Scientist: The target is a LytTR family DNA-binding domain-containing protein from Bacillota, possibly just one domain of it.

Target sequence: MINFDDIVMFEKNSRAVNLYTKDHDIIKFYENFDDLDSRIPPNFFKTYKSYIVNLKLIHKVIPTSKSSLEIKFINFQESATLSK

Starting binder: MNYLKKKLLEPLAAIAYGYDEFGMGFKSEEAKKIIFELIERASNDEKITKEEVDEKLEKLEKLKEENKDDEDIVDDIEFAKNVVKQIKKQL

Structure prediction before any mutation:
């Protein structure tokens, strides 16, 4: 069982969802992103198309190009990206 | 609405400002106006009602239908809806 406070983000990859934990575990499961968003705590924000991020764990938001930005998390190597 | 609001509002605002300023940009000026009005009011501890948030969500849905052939505008509207829904979660 995974405590929501330990979840950094969910990443949508085709039909799969990758759940990233603070301990660097990656747990794959299959669920529609809107259904997932509707049942998780309010500190999780569905950004654009591919990520649901834990707002409590965000360190900073930085530009990565003229058409994209990166959401960096506290003490974590992976990030969420938003791009057009 | 106090302590939790500050903790969640700041990162939400950072993402929205990043969307606007750092490379994606809003093609839909209406979507932009809607979300930044709410973010600024929330930042200033101004009252926001669930009813007005629902009205803004309905407006965004109508704008999406009116602009459904423009992918960039639709994407802006979907992002804006996600921001408004997040604000609603905190009310």
């Amino acid at each position: 069982m995974i405590n929501f406070d330990d979840i950094v983000m969910f990443e949508k990859n085709s039909r799969a969802v990758n759940l990233y934990t603070k301990d660097h575990d990656i747990i794959k499961f299959y669920e529609n992103f809107d259904d997932l968003d509707s049942r998780i705590p309010p500190n999780f924000f569905k950004t654009y198309k591919s990520y649901i991020v834990n707002l409590k764990l965000i360190h900073k938001v930085i530009p990565t190009s003229k058409s994209s930005l990166e959401i960096k998390f506290i003490n974590f190597q992976e990030s969420a990206t938003l791009s057009k | 609405m106090n302590y939790l609001k500050k903790k969640l509002l700041e990162p939400l605002a950072a993402i929205a400002y990043g969307y606007d300023e750092f490379g994606m940009g809003f093609k839909s000026e209406e979507a932009k106006k809607i979300i930044f009005e709410l973010i600024e009011r929330a930042s200033n501890d101004e009252k926001i009602t669930k009813e007005e948030v629902d009205e803004k969500l309905e407006k965004l849905e109508k704008l999406k239908e009116e602009n459904k052939d423009d992918e960039d505008i639709v994407d802006d509207i979907e992002f804006a809806k996600n921001v408004v829904k997040q604000i609603k979660k905190q009310l």

Colleague: All the structures and binding effects here are computed rather than measured, and they may be mistaken.

Scientist: The first trial is L8P, in the binder's first helix. What happens?

Colleague: It ranks lower than the starting design, which remains our template, the best design so far. L8 rests against the target's N43 and L55, while proline only grazes L55. Proline also lacks the backbone NH that a helix uses for hydrogen bonding, so both packing and helix shape may suffer.

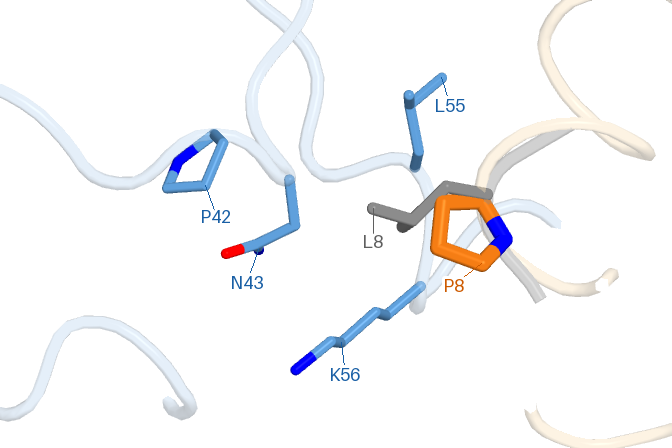
Binder edit L8P near target N43 and L55, with the old side chain gray, the new one orange and target residues blue. Here and below, any dashes link polar atoms that lie close in one sampled model; the text counts only contacts that most of the models share.

Scientist: What about F79H, in the fourth helix?

Colleague: The ranking is about level, so the template stays. Phenylalanine only brushes the target's F45, T47 and L82, and histidine is similarly loose against Y48 and L82. Neither ring seems to contribute much here.

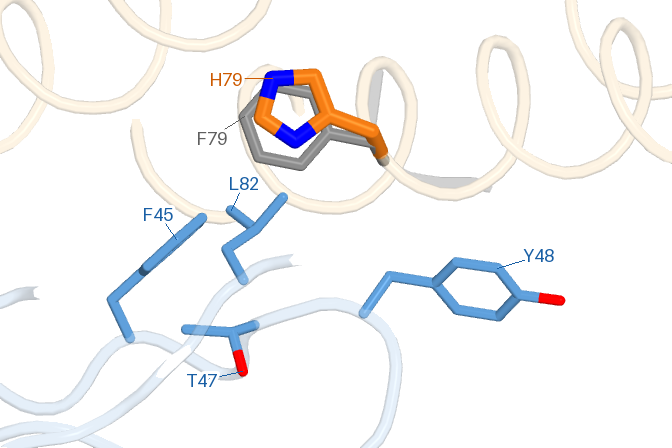
F79H with target F45, T47, Y48 and L82.

Scientist: And G18A, in the first helix?

Colleague: Predicted affinity is essentially unchanged, and glycine stays. It lies just within reach of the target's L69, and alanine's methyl group adds only a faint touch on V61.

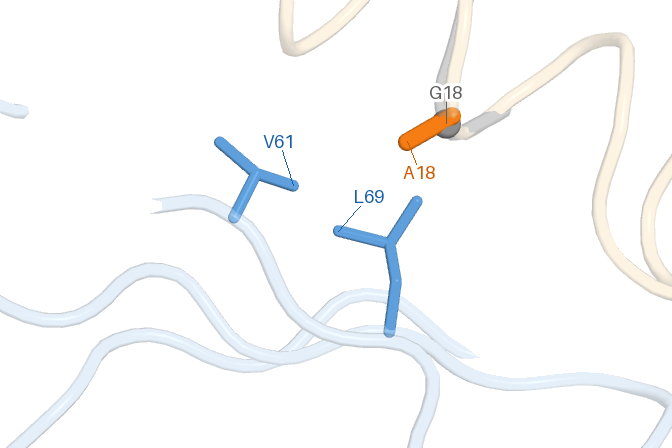
G18A with target V61 and L69.

Scientist: How does I15D fare, in the same helix?

Colleague: It is predicted to destabilize the complex severely. Isoleucine nestles against the target's F45 and I71, whereas with aspartate the binder cannot be placed reliably. I can't describe new contacts, but burying a charge among hydrophobic side chains would probably be costly, since it gives up water and finds no partner.

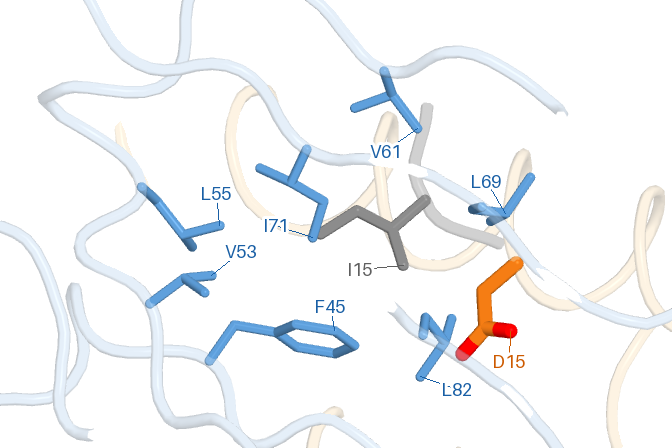
I15D with target residues including F45, L55 and I71.

Scientist: Next is P11L, one turn earlier.

Colleague: That ranks far lower. Both side chains meet the target's L55 and I58, and the binder even gains contacts, from L4 to target K56 and from Y19 to target L82. The contacts don't explain the loss. Proline's compact ring, or its effect on the helix shape, may suit this spot.

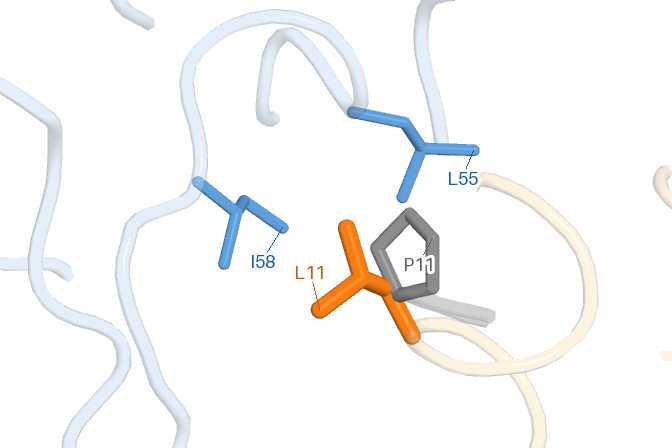
P11L with target L55 and I58.

Scientist: What does D75I do, in the fourth helix?

Colleague: Predicted affinity rises, and this becomes the template. Aspartate has a hydrogen bond to the target's Y48 and a salt bridge to its K49. Isoleucine gives those up and lies against Y48 and K84, whose ring and long side chain offer nonpolar surface. Elsewhere, binder I15, F22 and E78 pick up target I58, I62 and Y48, respectively, while binder M24 loses K84. The benefit could be local or come from that wider resettling.

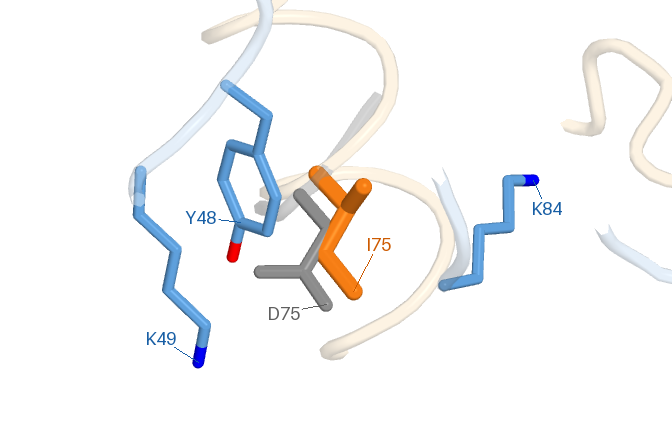
D75I with target Y48, K49 and K84.

Scientist: Then I75E, at the same position?

Colleague: It is inferior by the score, so isoleucine stays. Glutamate keeps the target's Y48 but loses K84, and it forms no salt bridge with K49. The binder's new contacts with I58 and I62 also vanish, which may contribute.

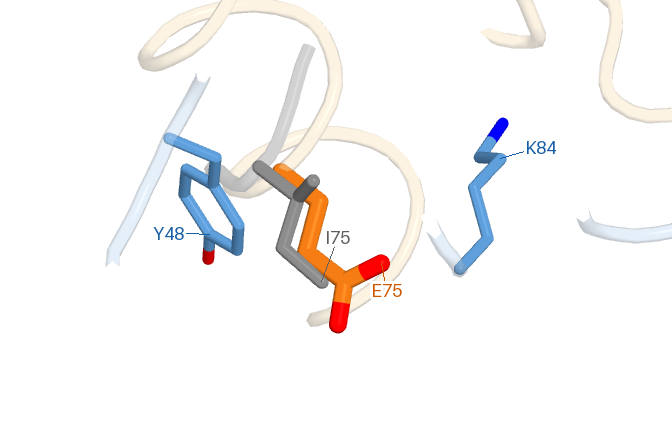
I75E with target Y48 and K84.

Scientist: What comes of K89H, near the end of the fourth helix?

Colleague: The predicted effect is negative. Lysine forms a salt bridge with the target's D37 and leans on P42, and histidine retains only P42. Being shorter and mostly uncharged, it is probably a poor partner for that aspartate.

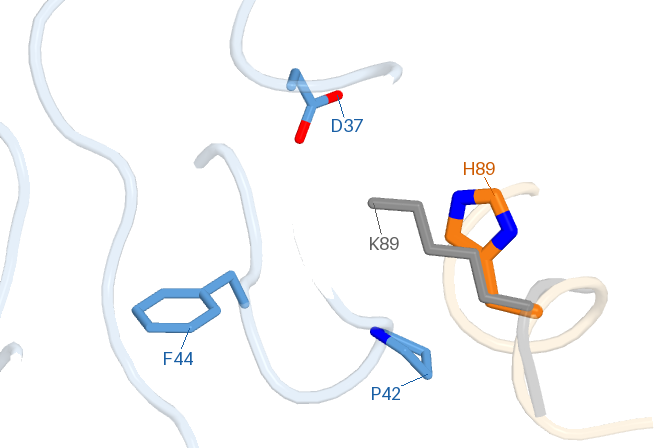
K89H with target D37, P42 and F44.

Scientist: Back at binder position 75, how about I75R?

Colleague: It roughly ties with the template, which we keep. Arginine lies along the target's Y48 and K84 just as isoleucine does, while the binder's F22 shifts from target I62 and P63 to S67 and S68. So a charged side chain seems acceptable at 75, perhaps provided it still meets both Y48 and K84.

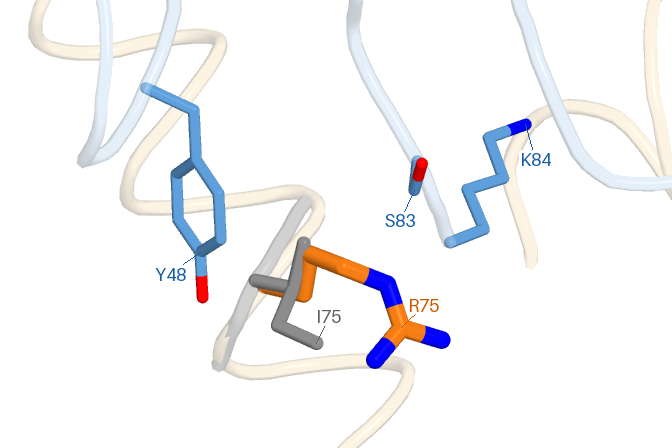
I75R with target Y48, S83 and K84.

Scientist: And D72S, also in the fourth helix?

Colleague: The predicted effect is neutral, and it isn't kept. Aspartate hardly reaches the target's K84, while serine forms a hydrogen bond to it. Such a bond may merely replace one with water.

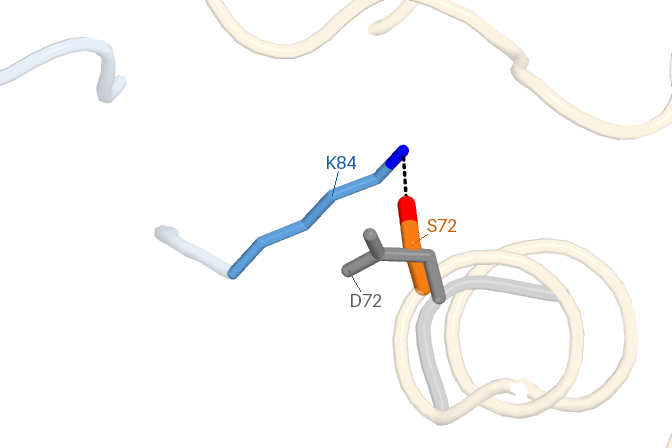
D72S with target K84.

Scientist: The next trial pairs L12V in the first helix with Q86D in the fourth.

Colleague: Together they rank lower. Valine keeps leucine's contact with the target's F45 and adds L55. Glutamine donates a hydrogen bond to the backbone of target P42 and touches F45 and L55, but aspartate, shorter and unable to donate that bond, keeps only F45. The binder also loses touch with I58 and I62. I suspect Q86D, though the two edits aren't separated.

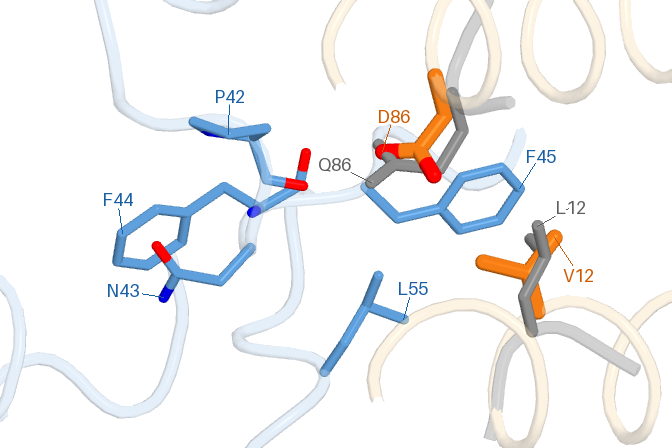
L12V and Q86D with target P42, F45 and L55.

Scientist: What about Q90L, at the end of the fourth helix?

Colleague: It is predicted to stabilize the complex, and it joins the template. Both side chains only skim the target's P42, and binder M24 regains target K84, so the contacts offer little explanation. Leucine may simply be a better neighbor for proline's nonpolar ring.

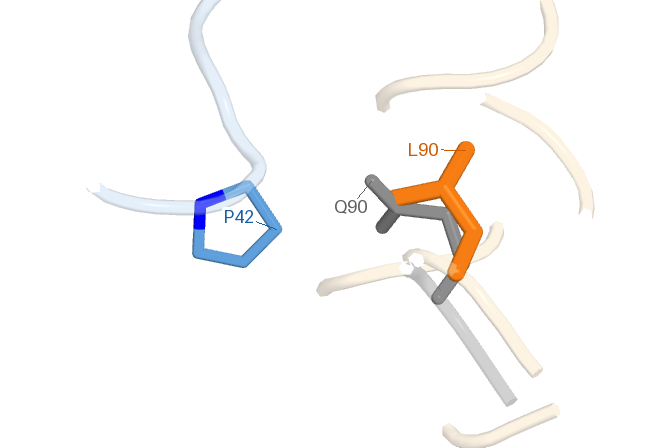
Q90L with target P42.

Scientist: How does M24G do, in the loop after the first helix?

Colleague: Predicted affinity holds about steady, so we keep methionine. It spreads over the target's S68, L82, S83 and K84, whereas glycine just grazes K66, S67 and K84. A new backbone hydrogen bond between binder F22 and target S68 might compensate, or methionine may matter less than its reach suggests.

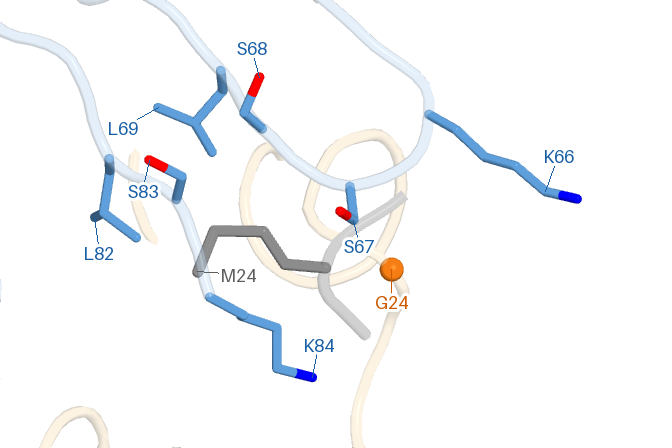
M24G with target residues including S68, L82, S83 and K84.

Scientist: Now L4E in the first helix, together with N82A in the fourth.

Colleague: The pair is superior by the score, and both edits enter the template. Position 4 has no lasting target contact before or after. At binder position 82, alanine stays against the target's F45 but gives up asparagine's hydrogen bond to the T47 backbone. Binder Y19 and F79 now meet target Y48, and binder K89 bonds to the backbone of target F44, while F79 and V83 leave F45. A small, helix-favoring alanine may let the helix reseat, and glutamate may suit an exposed site, but neither edit can be credited alone.

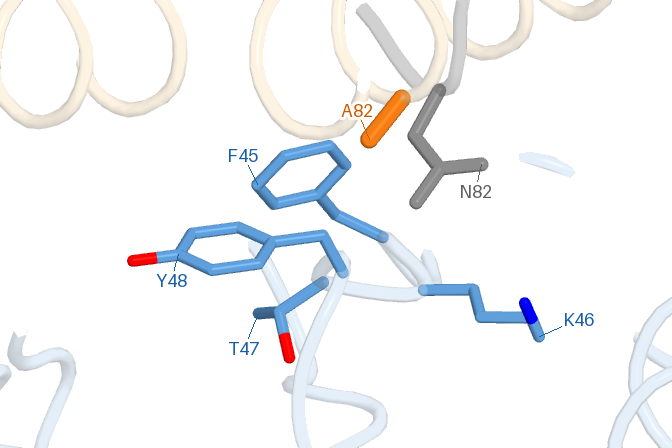
N82A with target F45, K46, T47 and Y48.

Scientist: What is the result of L90A?

Colleague: Predicted affinity falls. In this template, leucine sits properly against the target's P42, while alanine has no stable contact, and binder L8 also loses target K56. That suggests position 90 needs enough nonpolar bulk to cover the proline.

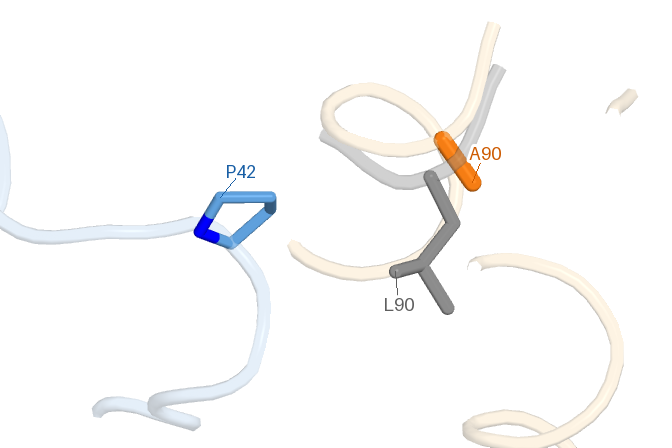
L90A with target P42.

Scientist: And D76W with K89W, both in the fourth helix?

Colleague: The predicted effect is strongly negative. Binder D76 loses its salt bridge to the target's K84, and the tryptophan there finds no consistent partner. Tryptophan at 89 rests on target P42 and N43 but forfeits the salt bridge to D37 and the hydrogen bond to the F44 backbone. Losing these charge pairs is the likely cause, though I can't divide the cost between the edits.

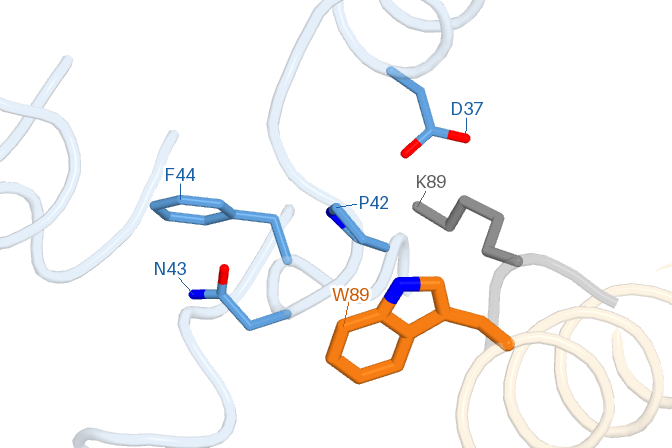
K89W with target D37, P42, N43 and F44.

Scientist: What does I75D do, restoring the original residue?

Colleague: It ranks about the same, and isoleucine stays. Aspartate recovers the salt bridge with the target's K49 and now also lies against both Y48 and K84. Isoleucine's earlier advantage therefore seems to depend on the rest of the binder. Across these variants, meeting both Y48 and K84 tracks the outcome better than hydrophobicity does.

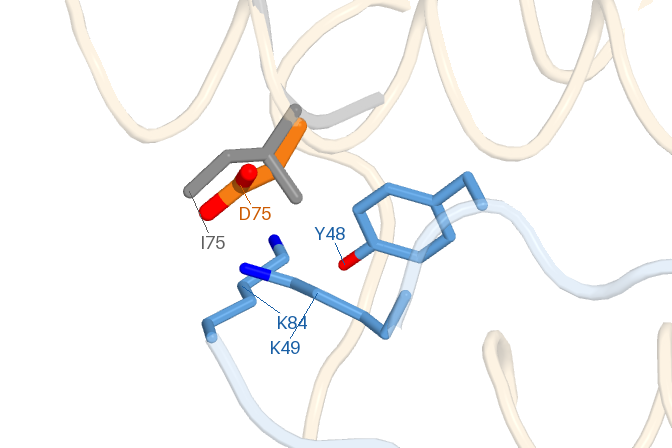
I75D with target Y48, K49 and K84.

Scientist: How about M24S, in the loop?

Colleague: There is no real change in predicted affinity, and the template stands. Methionine touches the target's S67 to L69 and L82 to K84, while serine holds on to none of them. Binder F22 moves onto S67 and S68. As with glycine, the loop seems able to rearrange and do without methionine.

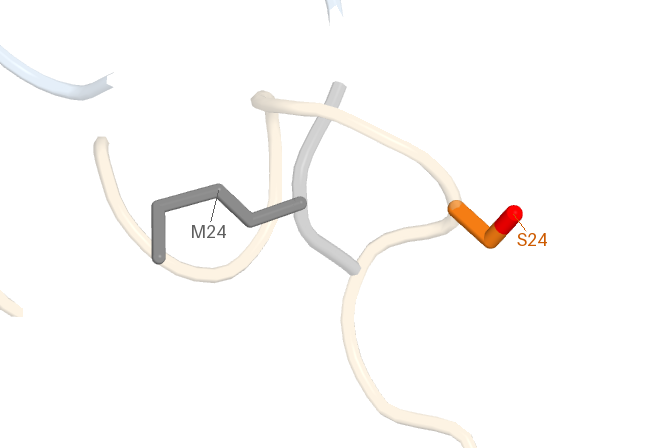
M24S, with the old binder laid onto the new pose and no target residue close enough to draw.

Scientist: And K27D, in that same loop?

Colleague: It comes out about even and isn't carried forward. Lysine scarcely contacts the target's K84, while aspartate forms a salt bridge with it. Binder D76 pairs with that lysine in the template, so another partner may add little.

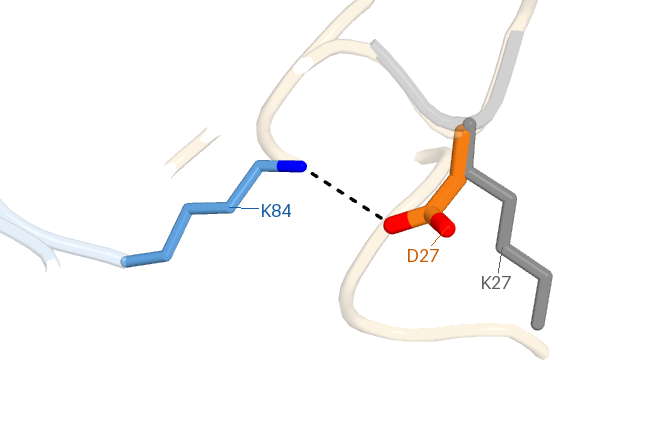
K27D with target K84.

Scientist: Which design is best overall?

Colleague: The template carrying L4E, D75I, N82A and Q90L. It ranks far higher than the start, and its interface is predicted with confidence.

Final binder: MNYEKKKLLEPLAAIAYGYDEFGMGFKSEEAKKIIFELIERASNDEKITKEEVDEKLEKLEKLKEENKDDEDIVIDIEFAKAVVKQIKKLL

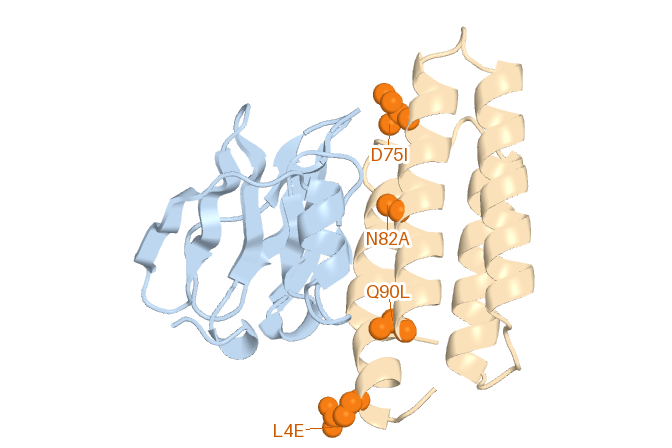
The whole final complex, with the target pale blue, the binder pale orange and the side chains that differ from the start as orange spheres.

Scientist: So what does this target want from a binder?

Colleague: The predictions favor a hydrophobic first helix against the target's F45, L55, I58 and I71, with leucine at 8, proline at 11 and a nonpolar side chain such as isoleucine at 15. On the fourth helix, they favor lysine at 89 for target D37 and leucine at 90 for target P42. Paired edits also point, less firmly, to aspartate at 76 for target K84, glutamine at 86 for the P42 backbone, and alanine at 82 along with glutamate at 4.

Binder position 75 appears to need a side chain that meets target Y48 and K84, and it can be nonpolar or charged. Position 24 tolerates small residues, and added polar bonds to K84 bring no predicted gain. The predictions argue against a charge at 15, proline at 8, leucine at 11, glutamate at 75, alanine at 90, and trading the salt bridges for aromatic rings.